The target was a thioredoxin family protein from a Gemmatimonadales bacterium, possibly a single domain of it, and the binder was a 92-residue minibinder.

Target sequence: MTSRTVEVFIAGCPVCDEAVERVRELICEGCDLQVVDMRTATGRAKATRYGVQRLPTVVVDGMIAACCHQGSVDVGSLRNLGVGSGT

Starting binder sequence: SQFERDVRELLRLLRRFVRLMRRRPRSRASVRWLQRQVRRVIRGDDDAGVERYEATAEAMKEMLIERFGIAAHLVRRFVRLFIRIARHRANQ

A model of the two together, with the target as the first chain:
């Protein structure tokens, strides 16, 4: 019954778009994927609350889970947290 | 004017960055995106405030430095000019 909330912090660049697509392809069917746009006031407020300083960054259940590997996100870290359903 | 000088320098750095980016595979989307952001800030068509451009600038820094390996000091100069132009437009 536990769903995971997966939030991807972005500002609209192609590197950010790649990160969103990687997470979308990985994510379990029961997980809630949200894209948080830091170009909005709401997105910036969330980034401050979670301590997100670099983009793209993935936050799982309020905790930073992946950031910034060669301008993208580390898929292995996400799998280790149980975000993915596997292939 | 200072604005015109800032725009000229921003465009000079943009040309240099585009040349460097094109040496990497799969750079086309990133080049087009960067050029679009520069065009938008110079035109000043958005009323969204400087904070939107600050978020964009953070994404620019990460992309240019980490994905494309461009020297951090050049990228920081570029971003400083980008934000200064955005602030100028917001005061019009």
């Amino acid at each position: 019954m536990t769903s995971r909330t997966v939030e991807v912090f972005i500002a609209g660049c192609p590197v950010c778009d790649e990160a969103v697509e990687r997470v979308r392809e990985l994510i379990c069917e029961g997980c809630d994927l949200q894209v948080v746009d830091m170009r909005t006031a709401t997105g910036r407020a969330k980034a401050t609350r979670y301590g997100v300083q670099r983009l793209p960054t993935v936050v799982v259940d309020g905790m930073i889970a992946a950031c910034c590997h060669q301008g993208s996100v580390d898929v292995g870290s996400l799998r280790n947290l149980g975000v993915g359903s596997g292939t | 004017s200072q604005f015109e000088r800032d725009v000229r320098e921003l465009l000079r750095l943009l040309r240099r960055f585009v040349r460097l980016m094109r040496r990497r595979p799969r750079s086309r989307a990133s080049v087009r995106w960067l050029q679009r952001q520069v065009r938008r800030v110079i035109r000043g068509d958005d009323d969204a405030g400087v904070e939107r451009y600050e978020a964009t600038a953070e994404a620019m820094k990460e992309m240019l430095i980490e994905r494309f390996g461009i020297a951090a000091h050049l990228v920081r100069r570029f971003v400083r000019l980008f934000i200064r132009i955005a602030r100028h437009r917001a005061n019009q």

The site comprised the target's Ala11 to Glu18 stretch, Met38, Arg39 and Arg44, and the loops around Leu55 and Gln70. In the starting binder, Trp33 of helix 2 lay against target Gly12, Cys13 and Pro14, while helix 3, including positions 51 to 67, supplied most other contacts. Every structure and binding outcome described here was predicted by computation, and none was measured. Each mutant was built on the baseline, meaning the best design at that point, and compared with it.

## Mutant 1

Glu51Arg/Glu62Gln was predicted to be unfavorable for binding. Binder Glu51 had rested against target Arg44, and Glu62 had formed a salt bridge with target Arg54. The mutant could not be placed reliably. Adding positive charge beside these arginines may have hurt, but neither substitution was isolated.

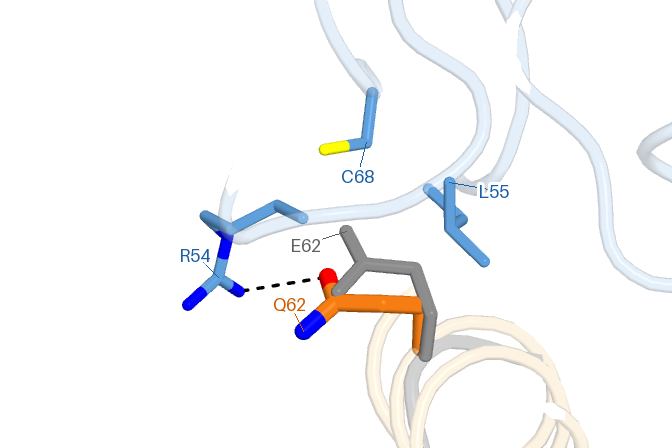
Glu62Gln is shown with the old side chain in gray, the new one in orange, and target Arg54, Leu55 and Cys68 in blue. These views use one predicted model apiece and draw its polar contacts as dashes; the discussion ignores those that don't recur across predictions.

## Mutant 2

Glu62Leu underperformed the baseline by a wide predicted margin. Leucine could not keep the salt bridge to target Arg54, and no dependable pose emerged. A branched, nonpolar side chain may have suited this spot poorly.

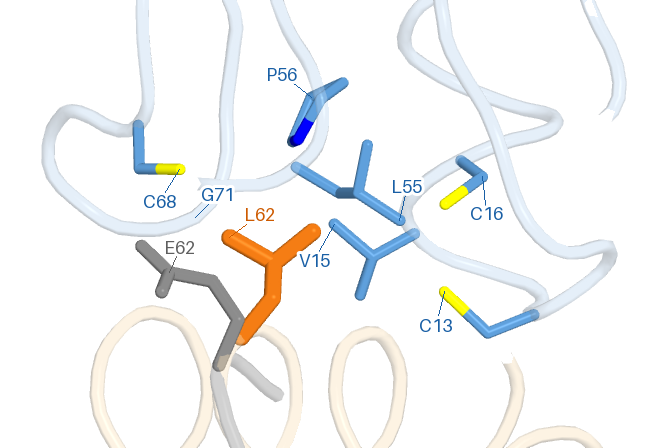
Glu62Leu is shown among target Val15, Leu55, Pro56 and Cys68.

## Mutant 3

The Thr56Phe/Glu66Met variant was expected to leave the binder far less able to bind the target. Binder Thr56 had grazed target Ala11 and Arg39, while Glu66 had paired with target Arg54. The new pose was uncertain, leaving both crowding by phenylalanine and loss of the salt bridge as possible causes.

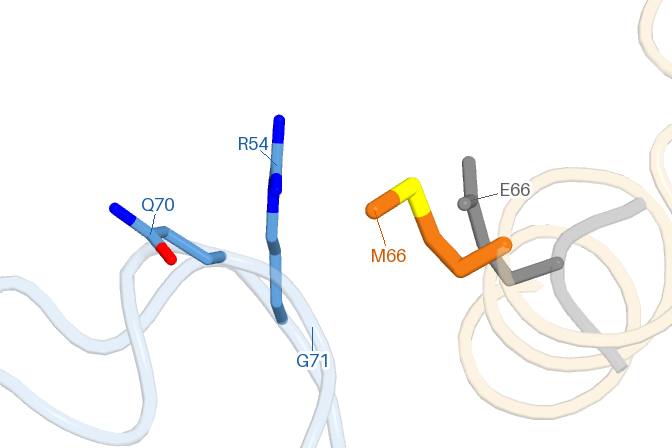
Glu66Met is shown beside target Arg54, Gln70 and Gly71.

## Mutant 4

Ser30Glu/Glu62Tyr was computed to be unfavorable for binding. Binder Ser30, on helix 2, had only brushed target Pro14. A charge beside that proline, or a bulky ring replacing the salt bridge to target Arg54, could have been responsible, but there was no trustworthy pose to distinguish them.

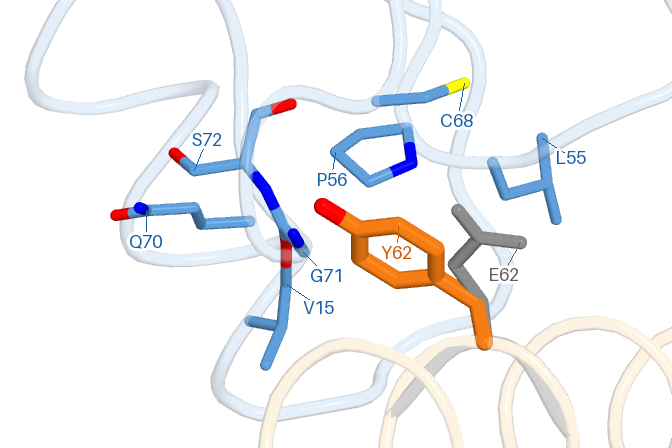
Glu62Tyr is overlaid on the earlier design's pose, near target Val15, Leu55, Cys68 and Gln70.

## Mutant 5

Arg52Trp/Glu62Ser greatly outperformed the baseline in the predictions, and both substitutions were carried forward. Binder Arg52 had pressed a positive charge against target Arg39, whereas tryptophan kept the packing without the like charge. Ser62 gave up the salt bridge to target Arg54, but hydrogen-bonded to the target backbone at Leu55 and touched Cys68. Its short, polar side chain may have fitted where glutamine, leucine and tyrosine had not.

Binder Glu66 also gained packing and a backbone hydrogen bond at target Gln70, and binder Arg67 bonded to the backbone of target Gly71. This mutant alone could not apportion the credit.

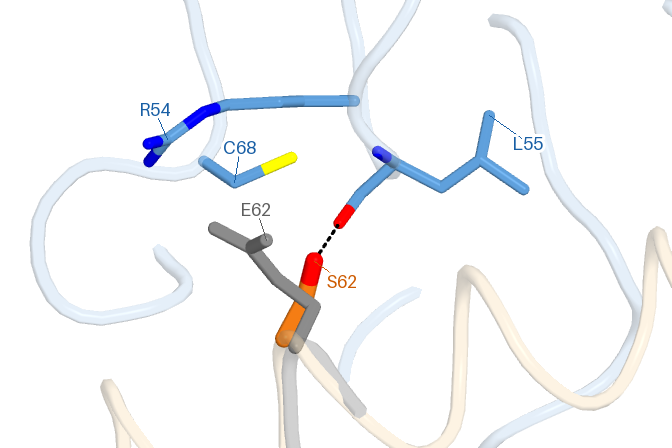
Glu62Ser is shown with target Arg54, Leu55 and Cys68.

## Mutant 6

The Met63Tyr variant was predicted to leave the binder much less able to bind. Binder Met63 had lain against target Val15, and with tyrosine the complex had no well-defined arrangement. A flexible methionine probably followed this surface better than a broad, rigid ring could.

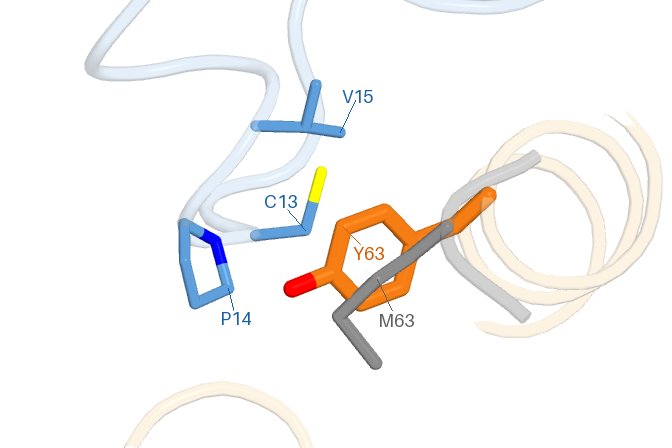
Met63Tyr is shown near target Cys13, Pro14 and Val15.

## Mutant 7

Ala29Ser/Thr56Ser was modelled as unfavorable for binding. On binder helix 2, Ser29 sat against target Pro14, which alanine had only skimmed. Ser56 remained in marginal contact with target Ala11 and Arg39, like the threonine before it. These contacts did not explain the decline.

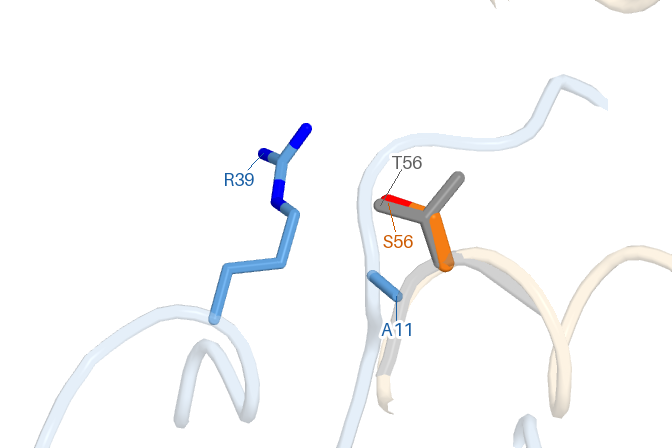
Thr56Ser is shown with target Ala11 and Arg39.

## Mutant 8

Glu58Asp fell far below the baseline in predicted binding. Binder Glu58 had lightly touched target Gln53 and Leu55, and aspartate retained only the touch on Leu55. So small a contact change hardly accounted for the loss, although the shorter side chain may have held its charge awkwardly near the leucine.

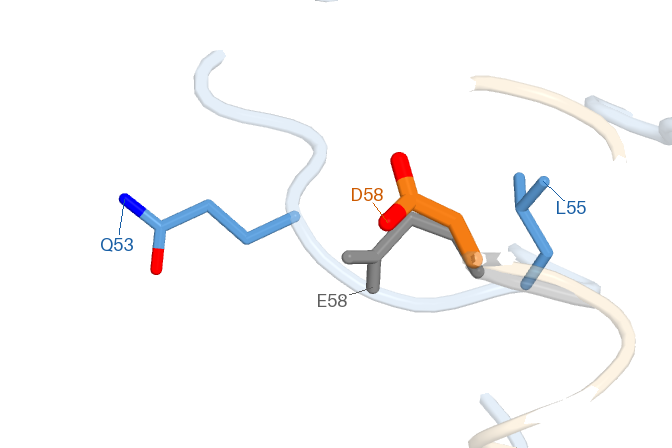
Glu58Asp is shown beside target Gln53 and Leu55.

## Mutant 9

The Ala59Arg variant was expected to leave the binder far less able to bind. Binder Ala59 had sat directly against target Cys13. The mutant yielded no reliable pose, plausibly because this close approach left no room for a long, charged side chain.

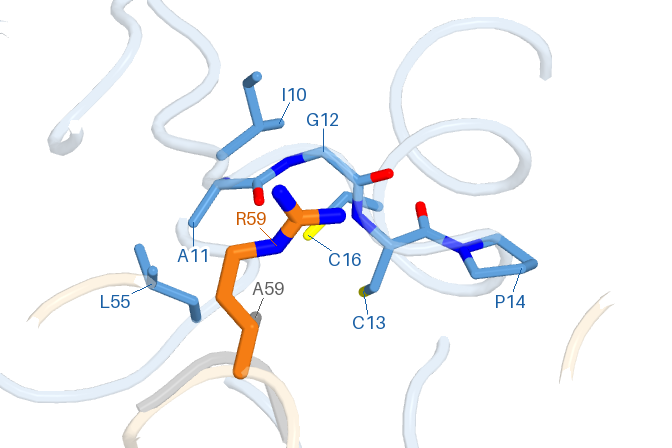
Ala59Arg is overlaid on the earlier design's pose, among target Ala11, Cys13, Cys16 and Leu55.

## Mutant 10

Trp52Phe/Glu58Trp was predicted to be about neutral for binding and was not kept. Binder Phe52 preserved the packing against target Arg39. Trp58 spread over target Met38, Val52, Gln53, Arg54 and Leu55, a patch that glutamate had scarcely reached. Either both substitutions mattered little or a gain at one offset a loss at the other.

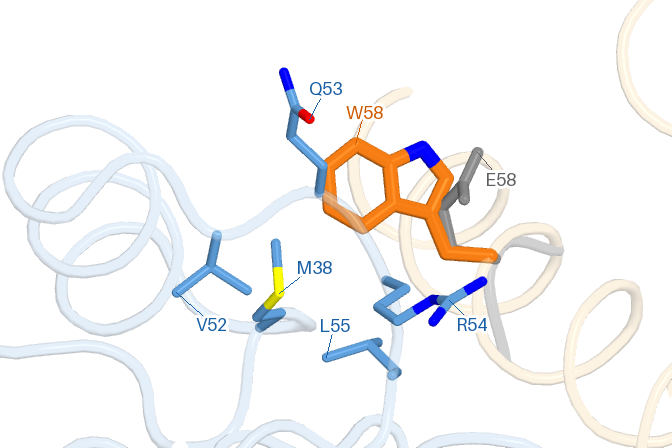
Glu58Trp is shown with target Met38, Val52, Gln53, Arg54 and Leu55.

## Mutant 11

Ala29Glu/Ala59Ile greatly underperformed the baseline in the predictions. The binder's alanines had faced target Pro14 and Cys13, respectively, and their replacements left the pose unresolved. Isoleucine may have crowded Cys13, although the new charge near Pro14 could also have contributed.

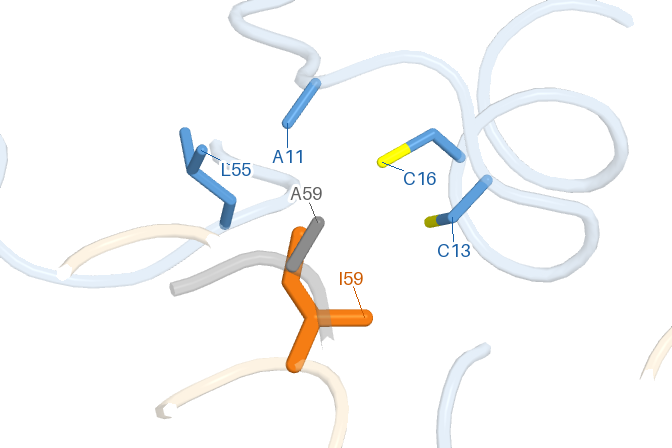
Ala59Ile is shown among target Ala11, Cys13, Cys16 and Leu55.

## Mutant 12

The Trp52Asp/Glu66Thr variant was computed to leave the binder less able to bind. Binder Asp52 still met target Arg39, but formed no salt bridge despite its opposite charge. Thr66 lost the salt bridge to target Arg54 and the hydrogen bond to Gln70, merely skirting Cys68, Gln70 and Gly71. Binder Arg67 also lost its bond to target Gly71. The missing ring and the missing polar links were both plausible causes.

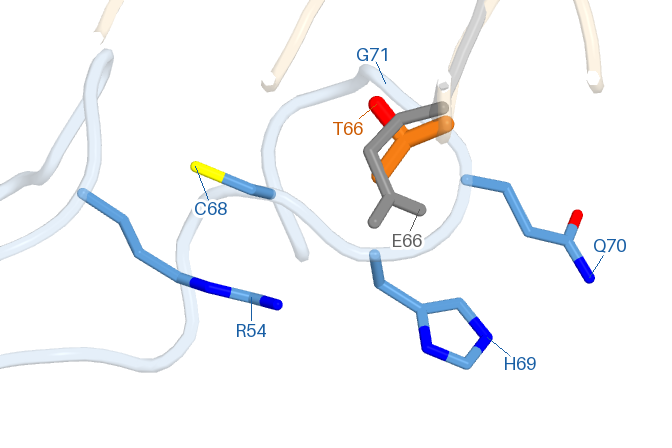
Glu66Thr is shown near target Arg54, Cys68, Gln70 and Gly71.

## Mutant 13

Ser30Val/Glu58Thr was predicted to be favorable for binding and became the baseline. Glancing contacts turned into packing, with binder Val30 against target Pro14 and binder Thr58 against target Leu55. Binder Ala59 now reached Leu55 too. The added nonpolar contact apparently outweighed the loss of hydrogen bonds to the target backbone at Gln70 and Gly71, though neither substitution was tested alone.

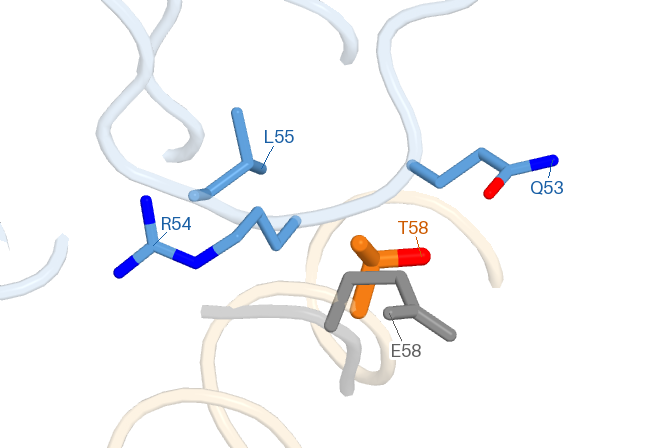
Glu58Thr is shown beside target Gln53, Arg54 and Leu55.

## Mutant 14

Ala55Tyr/Arg67Tyr trailed the baseline by a large predicted margin. Binder Ala55 had nestled against target Met38 and Arg39, and Arg67 had formed a salt bridge with target Glu18. No convincing pose was obtained. Tyrosine may have been too large at position 55, and it could not supply the charge at 67.

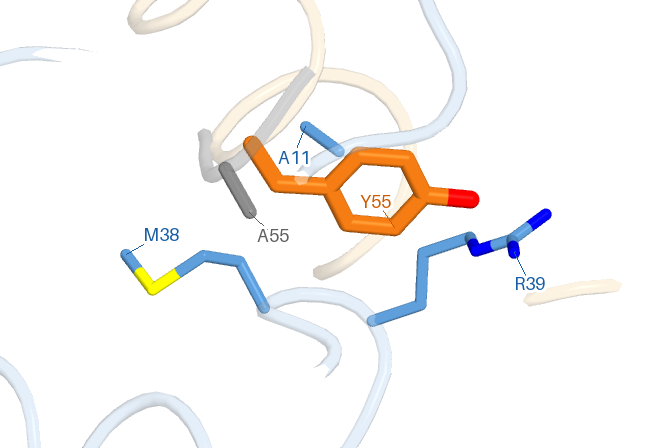
Ala55Tyr is shown with target Ala11, Met38 and Arg39.

## Mutant 15

The Trp52Arg variant was expected to leave the binder much less able to bind. Restoring arginine put a like charge back beside target Arg39, and binder Trp33 lost its packing against target Gly12. This single substitution isolated the value of Trp52, which probably lay in covering the target's arginine without repelling it.

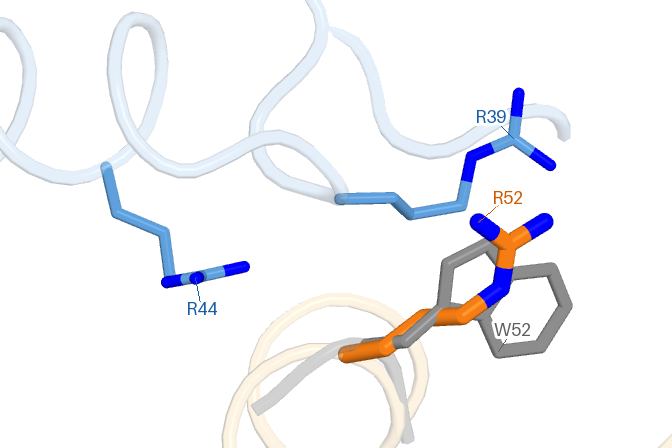
Trp52Arg is shown near target Arg39 and Arg44.

## Mutant 16

Ala59Val/Arg67Asp was modelled as strongly unfavorable for binding. Binder Val59 kept contact with target Cys13 and Leu55 and added Ala11, but binder Trp33 no longer packed against target Gly12. Asp67 forfeited the salt bridge to target Glu18 and only grazed Val15 and Gly71. Charge reversal was a likely cost, though the extra bulk at 59 could not be excluded.

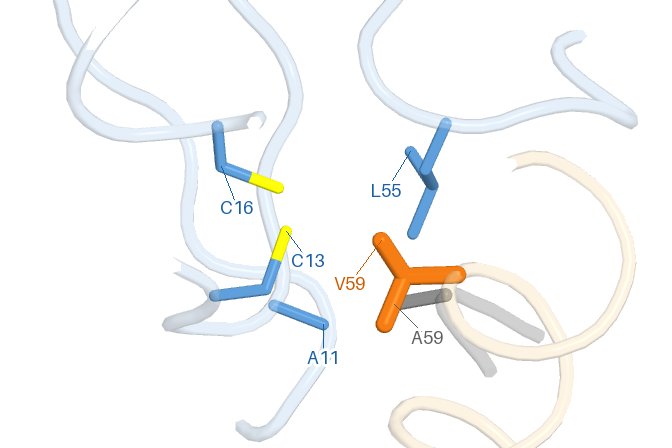
Ala59Val is shown among target Ala11, Cys13, Cys16 and Leu55.

## Mutant 17

Glu66Lys/Arg67Pro fell far short of the baseline in predicted binding. The salt bridges to target Arg54 and Glu18 disappeared: Lys66 just brushed target Gln70, and Pro67 made no lasting contact. Binder Met63 gained target Cys13, but binder Val30, Trp33 and Ala59 lost their packing against target Pro14, Gly12 and Leu55, respectively. Lysine may have been repelled by Arg54, and proline may have distorted the helix.

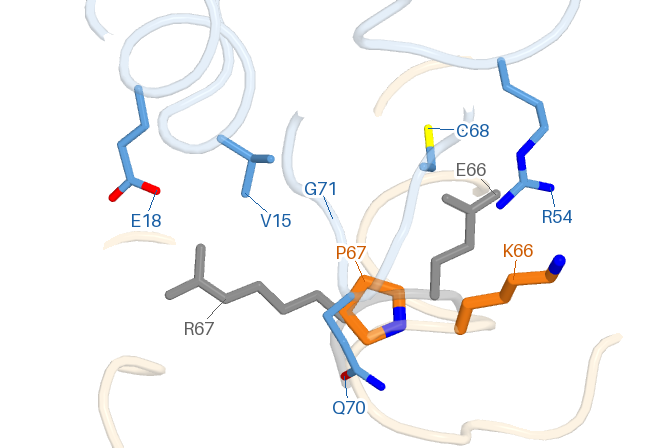
Glu66Lys/Arg67Pro is shown with target Val15, Glu18, Arg54 and Gln70.

## Mutant 18

The Thr58Leu variant was predicted to leave the binder better able to bind, and it was kept. Binder Thr58 had packed only against target Leu55, whereas leucine also reached Met38, Gln53 and Arg54. The gain belonged to this one substitution, probably because a longer nonpolar side chain covered the patch more fully.

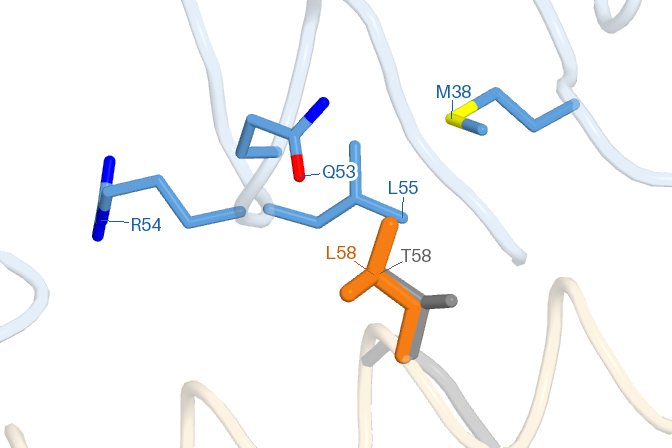
Thr58Leu is shown with target Met38, Gln53, Arg54 and Leu55.

## The resulting design

Mutant 18 was the best design overall and was predicted to bind far better than the start. It carried Ser30Val/Arg52Trp/Glu58Leu/Glu62Ser.

Final binder sequence: SQFERDVRELLRLLRRFVRLMRRRPRSRAVVRWLQRQVRRVIRGDDDAGVEWYEATALAMKSMLIERFGIAAHLVRRFVRLFIRIARHRANQ

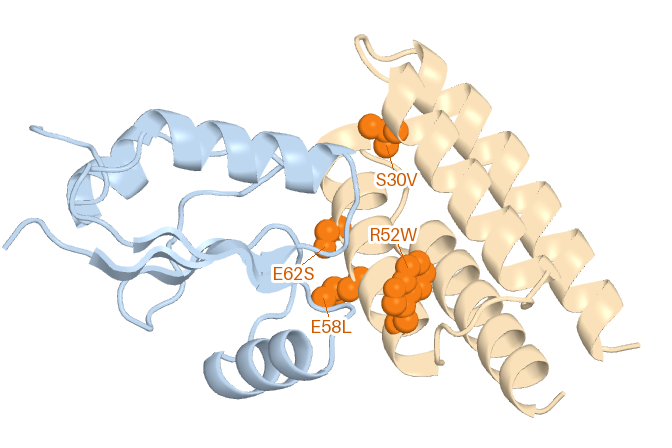
The whole final complex is shown with the target in pale blue, the binder in pale orange, and side chains that differ from the start as orange spheres.

## What the predictions favored

On binder helix 3, the predictions favored an aromatic ring at 52 against target Arg39 and leucine at 58 against target Met38 and Gln53 to Leu55. Single substitutions supported both Trp52 and Leu58. Small side chains appeared to suit the close approaches: alanine at 55 by target Met38, alanine at 59 by target Cys13, and serine at 62 bonded to the backbone of target Leu55.

The favored design also kept Met63 against target Val15, Glu51 against target Arg44, and salt bridges from Glu66 to target Arg54 and from Arg67 to target Glu18. On helix 2, Val30 and Trp33 covered target Pro14, with Trp33 hydrogen-bonded to the backbone of target Gly12. Trp33 was never varied, and the evidence at 30, 51, 55, 66 and 67 came only from combined substitutions.

The predictions most clearly disfavored arginine at binder positions 52 or 59, aspartate at 58, leucine at 62 and tyrosine at 63. Every mutant that gave up a salt bridge at 66 or 67 also fared worse.